Design review of a minibinder against a Methanosarcinaceae STAS/SEC14 domain-containing protein

The starting design was a 64-residue minibinder with two helices, and it had no reliably predicted position on its target, a STAS/SEC14 domain-containing protein from Methanosarcinaceae. All structures, and every verdict on whether binding rose, fell or held, were computed rather than measured.

Target sequence, possibly one domain of the protein: MMGIIQGLPDNVVGVNLSGTITGEDYDTVLIPAIKDKLKKYKKIRMLFQGSRDFSHLTLDAYLEDAKVTWHMFEFEKVAVVSDIHWMNDSVKLFRFLMPMPVKIFSNDELDKAKAWVSE

Starting binder: GEEEERKRERRRRLRYYAAYVFFPIHFALAQKENNGVDDKEAAATVTVLLIRLIKIIKEIKSIN

Each design was made by mutating the parent sequence, meaning the best binder up to that point, and was compared with it.

1. The Y20L/F27E/Q31T variant was predicted to be a weaker binder than the parent sequence. It replaced two aromatic rings on the first helix, one with an acid, and shortened a glutamine. Lost nonpolar surface may have mattered, but neither binder could be placed well enough to tell.

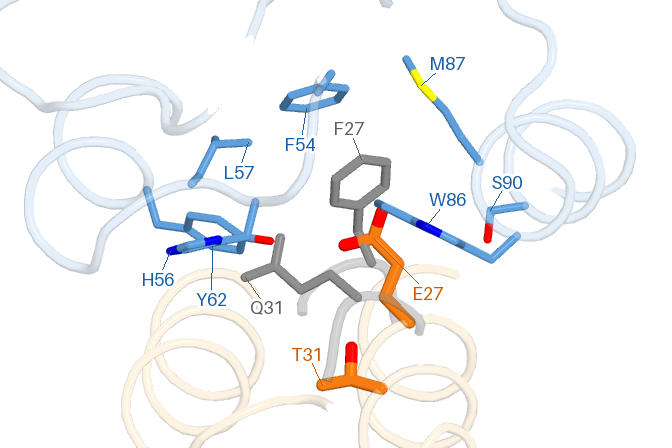
F27E and Q31T near target F54, Y62 and W86, with old side chains in gray, new ones in orange and target residues in blue. The close-ups each come from a single predicted structure, whose polar contacts are dashed; only those that persist from model to model count as bonds in the text.

2. The F23Y/R52I variant was expected to show weaker binding than the parent sequence. The first helix gained a hydroxyl, and the second traded a positive charge for a branched hydrocarbon. With no dependable pose, neither mutation could be singled out.

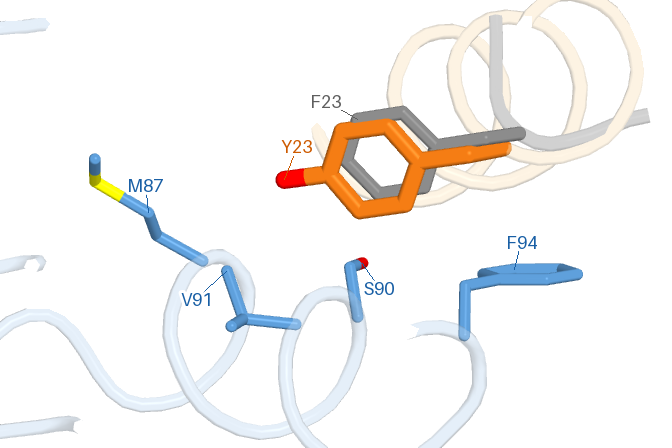
F23Y beside target M87, S90, V91 and F94.

3. The Q31P and R52K mutations compromised predicted affinity. Lysine kept the charge at position 52, whereas proline removed a backbone hydrogen-bond donor from the first helix. Helix distortion was a plausible cause, although there were no trustworthy contacts to examine.

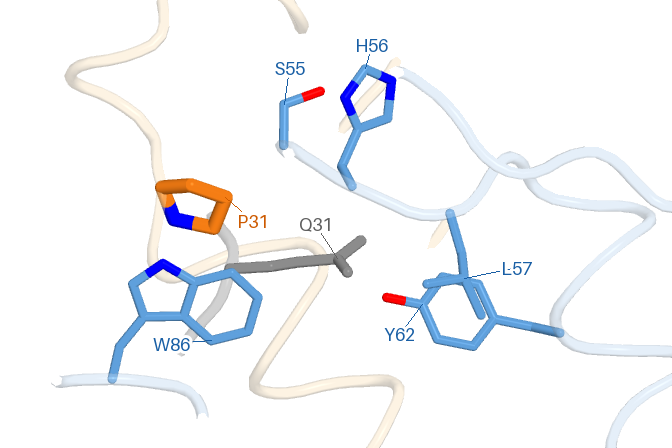
Q31P beside target H56, L57, Y62 and W86.

4. With Y16R and H26L installed, the binder was modelled as roughly equivalent to the parent sequence, which was retained. Adding charge at one point on the first helix and an aliphatic group at another left its placement unresolved.

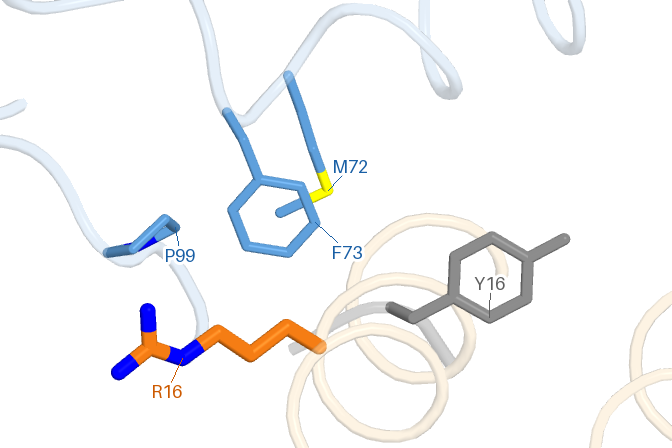
Y16R beside target M72, F73 and P99.

5. For Y20R, F27Y and R52Y, the computed binding verdict was unfavorable. Two aromatic positions on the first helix became more polar, and the second helix gained a ring. The pose remained too uncertain to explain the loss.

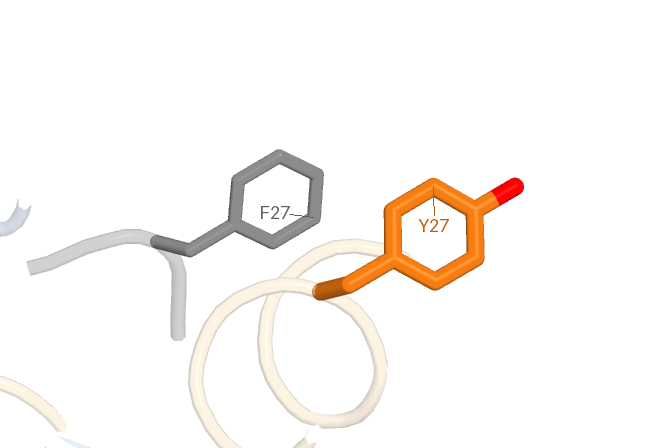
F27Y, with the old binder laid onto the new pose and no target residue close enough to draw.

6. Q31L and N35H came next, and predicted affinity worsened. Two amides near the end of the first helix gave way to a hydrocarbon and an imidazole. This altered the hydrogen bonds they could offer, but no partners could be assigned.

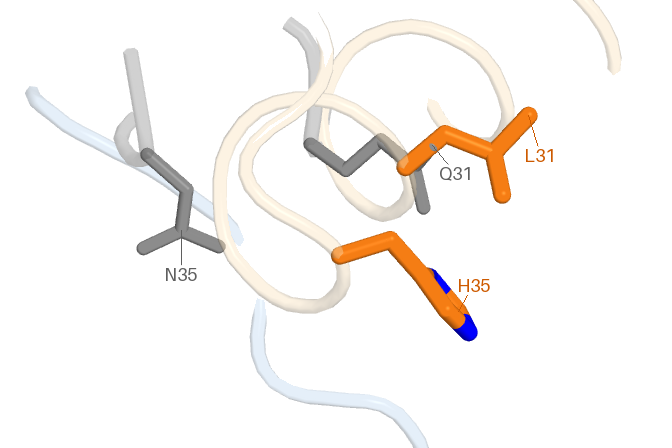
Q31L and N35H, with the old binder overlaid on the new pose and no target residue within drawing range.

7. The F23Y/E41K variant was computed to be a weaker binder than the parent sequence. E41K reversed a charge on the second helix, and the binder again found no clear seat. Both designs containing F23Y had lost ground, which suggested an unwelcome hydroxyl, though neither tested it alone.

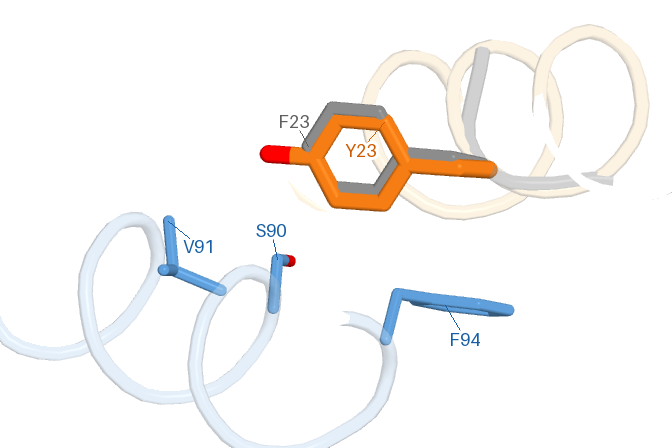
F23Y beside target S90, V91 and F94.

8. The V48L/R52K variant was expected to bind on par with the parent sequence. It did adopt a defined pose, in which binder L48 rested against target L59 and binder K52 only grazed target A66. The paired leucines were chemically compatible, but the design offered no clear gain and was not carried forward.

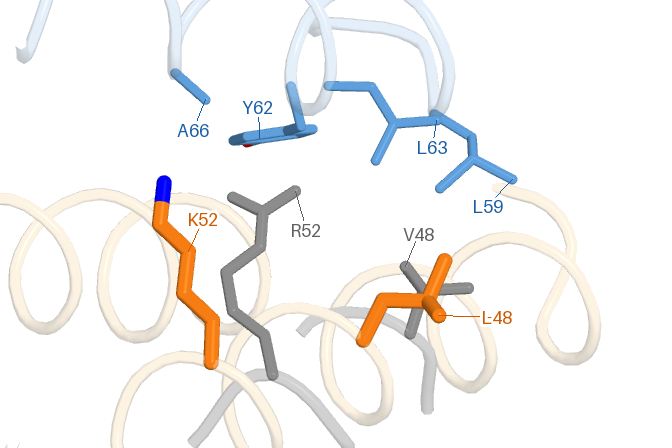
V48L and R52K beside target L59, Y62, L63 and A66.

9. The R12V, E41F and V48W mutations left predicted affinity about the same. Two charges were removed and two large rings added, yet the extra hydrophobic surface produced no settled pose. The starting design remained the parent sequence.

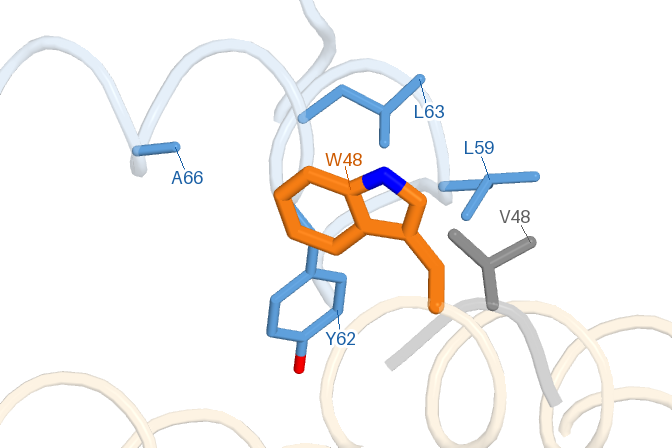
V48W beside target L59, Y62, L63 and A66.

10. With Y17K and A30Q installed, the design was predicted to be a far superior binder, and it became the parent sequence. Where no contacts had been assignable, binder K17 now lay against target W70 and F73, and binder Q30 against target W86. Lysine's methylene chain can rest on aromatic rings, and glutamine reaches farther than alanine, so either mutation could have helped seat the first helix.

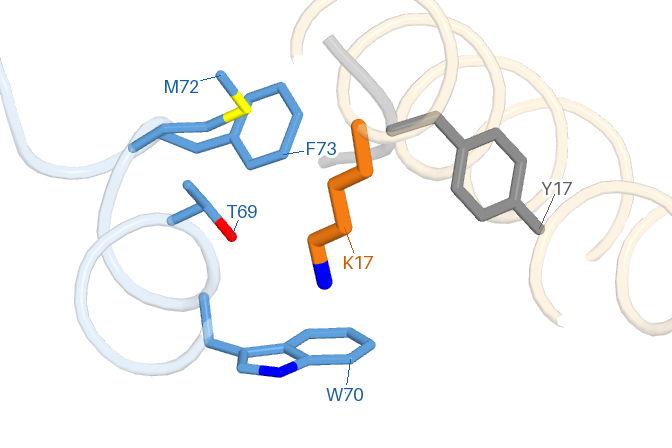
Y17K beside target T69, W70, M72 and F73, with the old binder laid onto the new pose.

11. For Y16H and H26Y, the computed verdict was strongly unfavorable. Binder Y16 had touched target F73, L97, M98 and P99, whereas the smaller, more polar histidine reached only M72 and F73. Binder Y26 kept the histidine's contacts with target S90, L93 and F94 but lost its hydrogen bond to S90. Elsewhere, binder Y20 lost its hydrogen bond to target D65 and binder F22 left target F94, although binder L49 gained target Y62. Poorer hydrophobic coverage and the missing bonds probably both contributed.

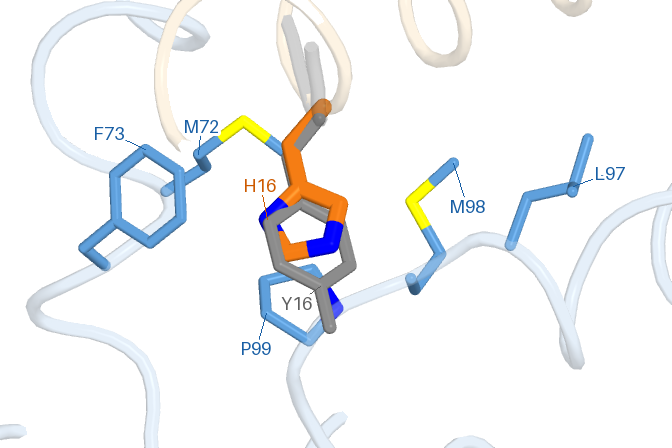
Y16H beside target M72, F73, L97, M98 and P99.

12. F23V and E41G followed, and predicted affinity worsened sharply. Binder F23 had covered target S90, V91 and F94, while binder E41 had hydrogen-bonded to the backbone of target L59. The variant could no longer be placed reliably. Valine presumably lacked the ring's reach, and glycine removed the bonding side chain and may have loosened the second helix.

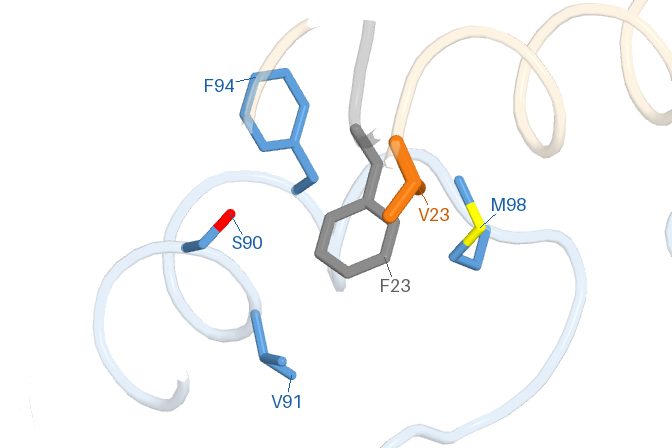
F23V beside target S90, V91, F94 and M98, with the variant laid onto the parent's pose.

13. The Y20W/F23Q/F27D variant was modelled as a far weaker binder than the parent sequence. Binder Y20 had hydrogen-bonded to target D65 and touched T69, M72 and M98. Binder F23 had met target S90, V91 and F94, and binder F27 had nestled against target F54, W86 and M87. No dependable pose survived, plausibly because tryptophan lacked the hydroxyl, and an amide and an acid were poor matches for largely nonpolar patches.

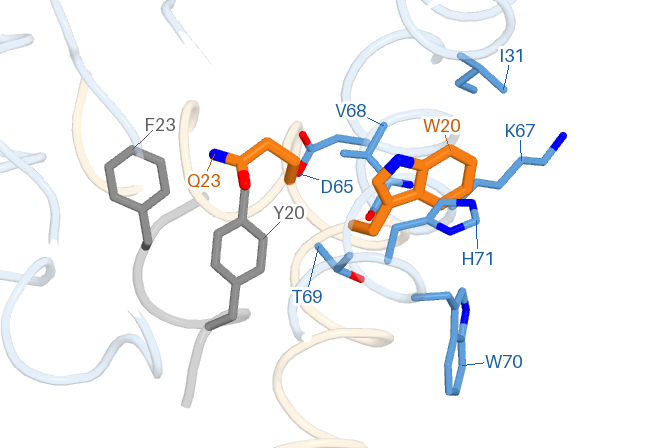
Y20W and F23Q with target D65, T69 and W70 among the residues drawn, the variant overlaid on the parent's pose.

14. The Y16I/A28L variant was expected to bind far more weakly than the parent sequence. Binder Y16 had spanned the target patch around F73 and M98, and binder A28 had sat against target Y62, hydrogen-bonding to it through the binder backbone. The pose became uncertain. Leucine may have crowded that close approach, or isoleucine may have covered too little of the patch.

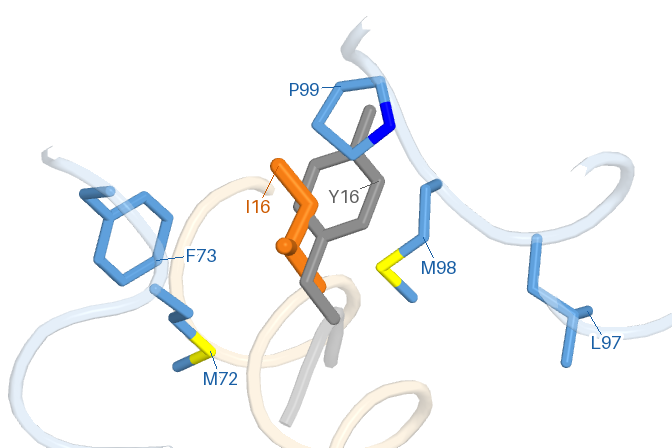
Y16I beside target M72, F73, L97, M98 and P99.

15. The K17Y, P24Q and E33K mutations greatly boosted predicted affinity, and all three entered the parent sequence. Restored binder Y17 kept lysine's contacts with target W70 and F73, added T69 and M72, and hydrogen-bonded to the W70 backbone. Binder Q24 retained proline's contact with target Y62 and added a hydrogen bond to target D65, and removing proline may also have steadied the helix. Binder position 33 made no consistent contact before or after. Binder Y16 gained target M72 and binder L49 gained target Y62, while binder Y20, H26 and V48 lost target M72, L93 and L63, respectively. No mutation could be credited alone, but lysine at position 17 was evidently not required for this pose.

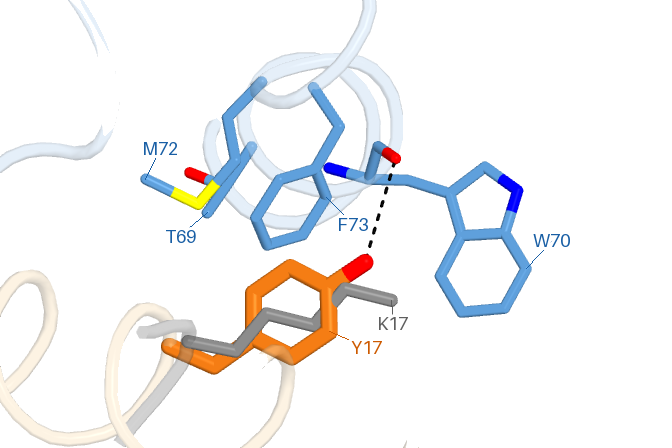
K17Y beside target T69, W70, M72 and F73.

16. With Y16F and F23W installed, the design was predicted to be an inferior binder and was set aside. Binder F16 kept most of tyrosine's contacts but lost target L97. The bulkier binder W23 exchanged target V91 for L93 and hydrogen-bonded to the S90 backbone. Binder Y20 gained target M72 and F94, and binder H26 regained target L93, but binder Y17 lost target M72 and W70, including the backbone bond. A shift along the helix may have cost more at Y17 than the new contacts repaid.

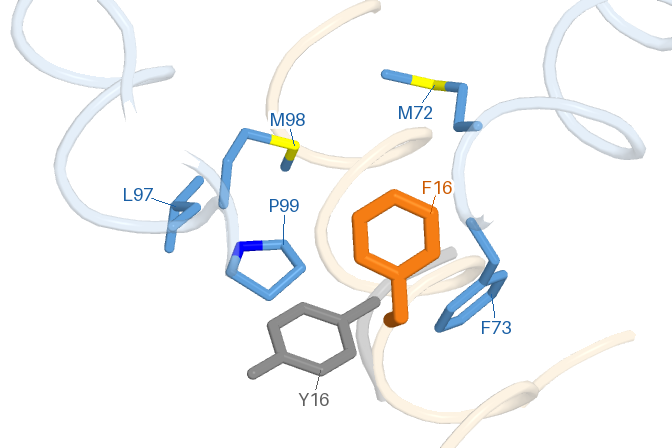
Y16F beside target M72, F73, L97, M98 and P99.

Design 15 was the best overall. It differed from the start by P24Q, A30Q and E33K, with far stronger predicted binding and a confidently modelled interface.

Final binder: GEEEERKRERRRRLRYYAAYVFFQIHFALQQKKNNGVDDKEAAATVTVLLIRLIKIIKEIKSIN

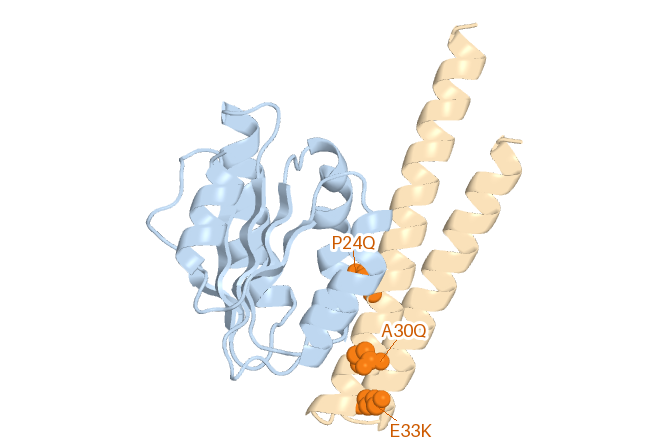
The final complex, with the target in pale blue, the binder in pale orange and side chains differing from the start as orange spheres.

The predictions favored a first helix that laid aromatic side chains across the target's hydrophobic patches: Y16 against target F73 and L97 to P99, Y17 against target W70 and F73, F23 against target V91 and F94, and F27 against target F54, W86 and M87. They also favored hydrogen-bonding groups alongside those rings, with binder Y20 and Q24 meeting target D65, binder H26 meeting target S90, and binder Q31 and N35 meeting the target backbone at L57 and S55, respectively. In the binder, a small A28 fitted against target Y62, and the longer Q30 reached target W86. The second helix supplied an acid, E41, for the target's L59 backbone, and modest side chains at 45, 48 and 49 for target L59 and Y62.

The predictions disfavored designs that shrank the ring at binder position 16, replaced F23 or Y20, made position 27 polar, enlarged A28 or put proline at 31. Each of these cautions came from combined mutations, so their individual costs remained an inference.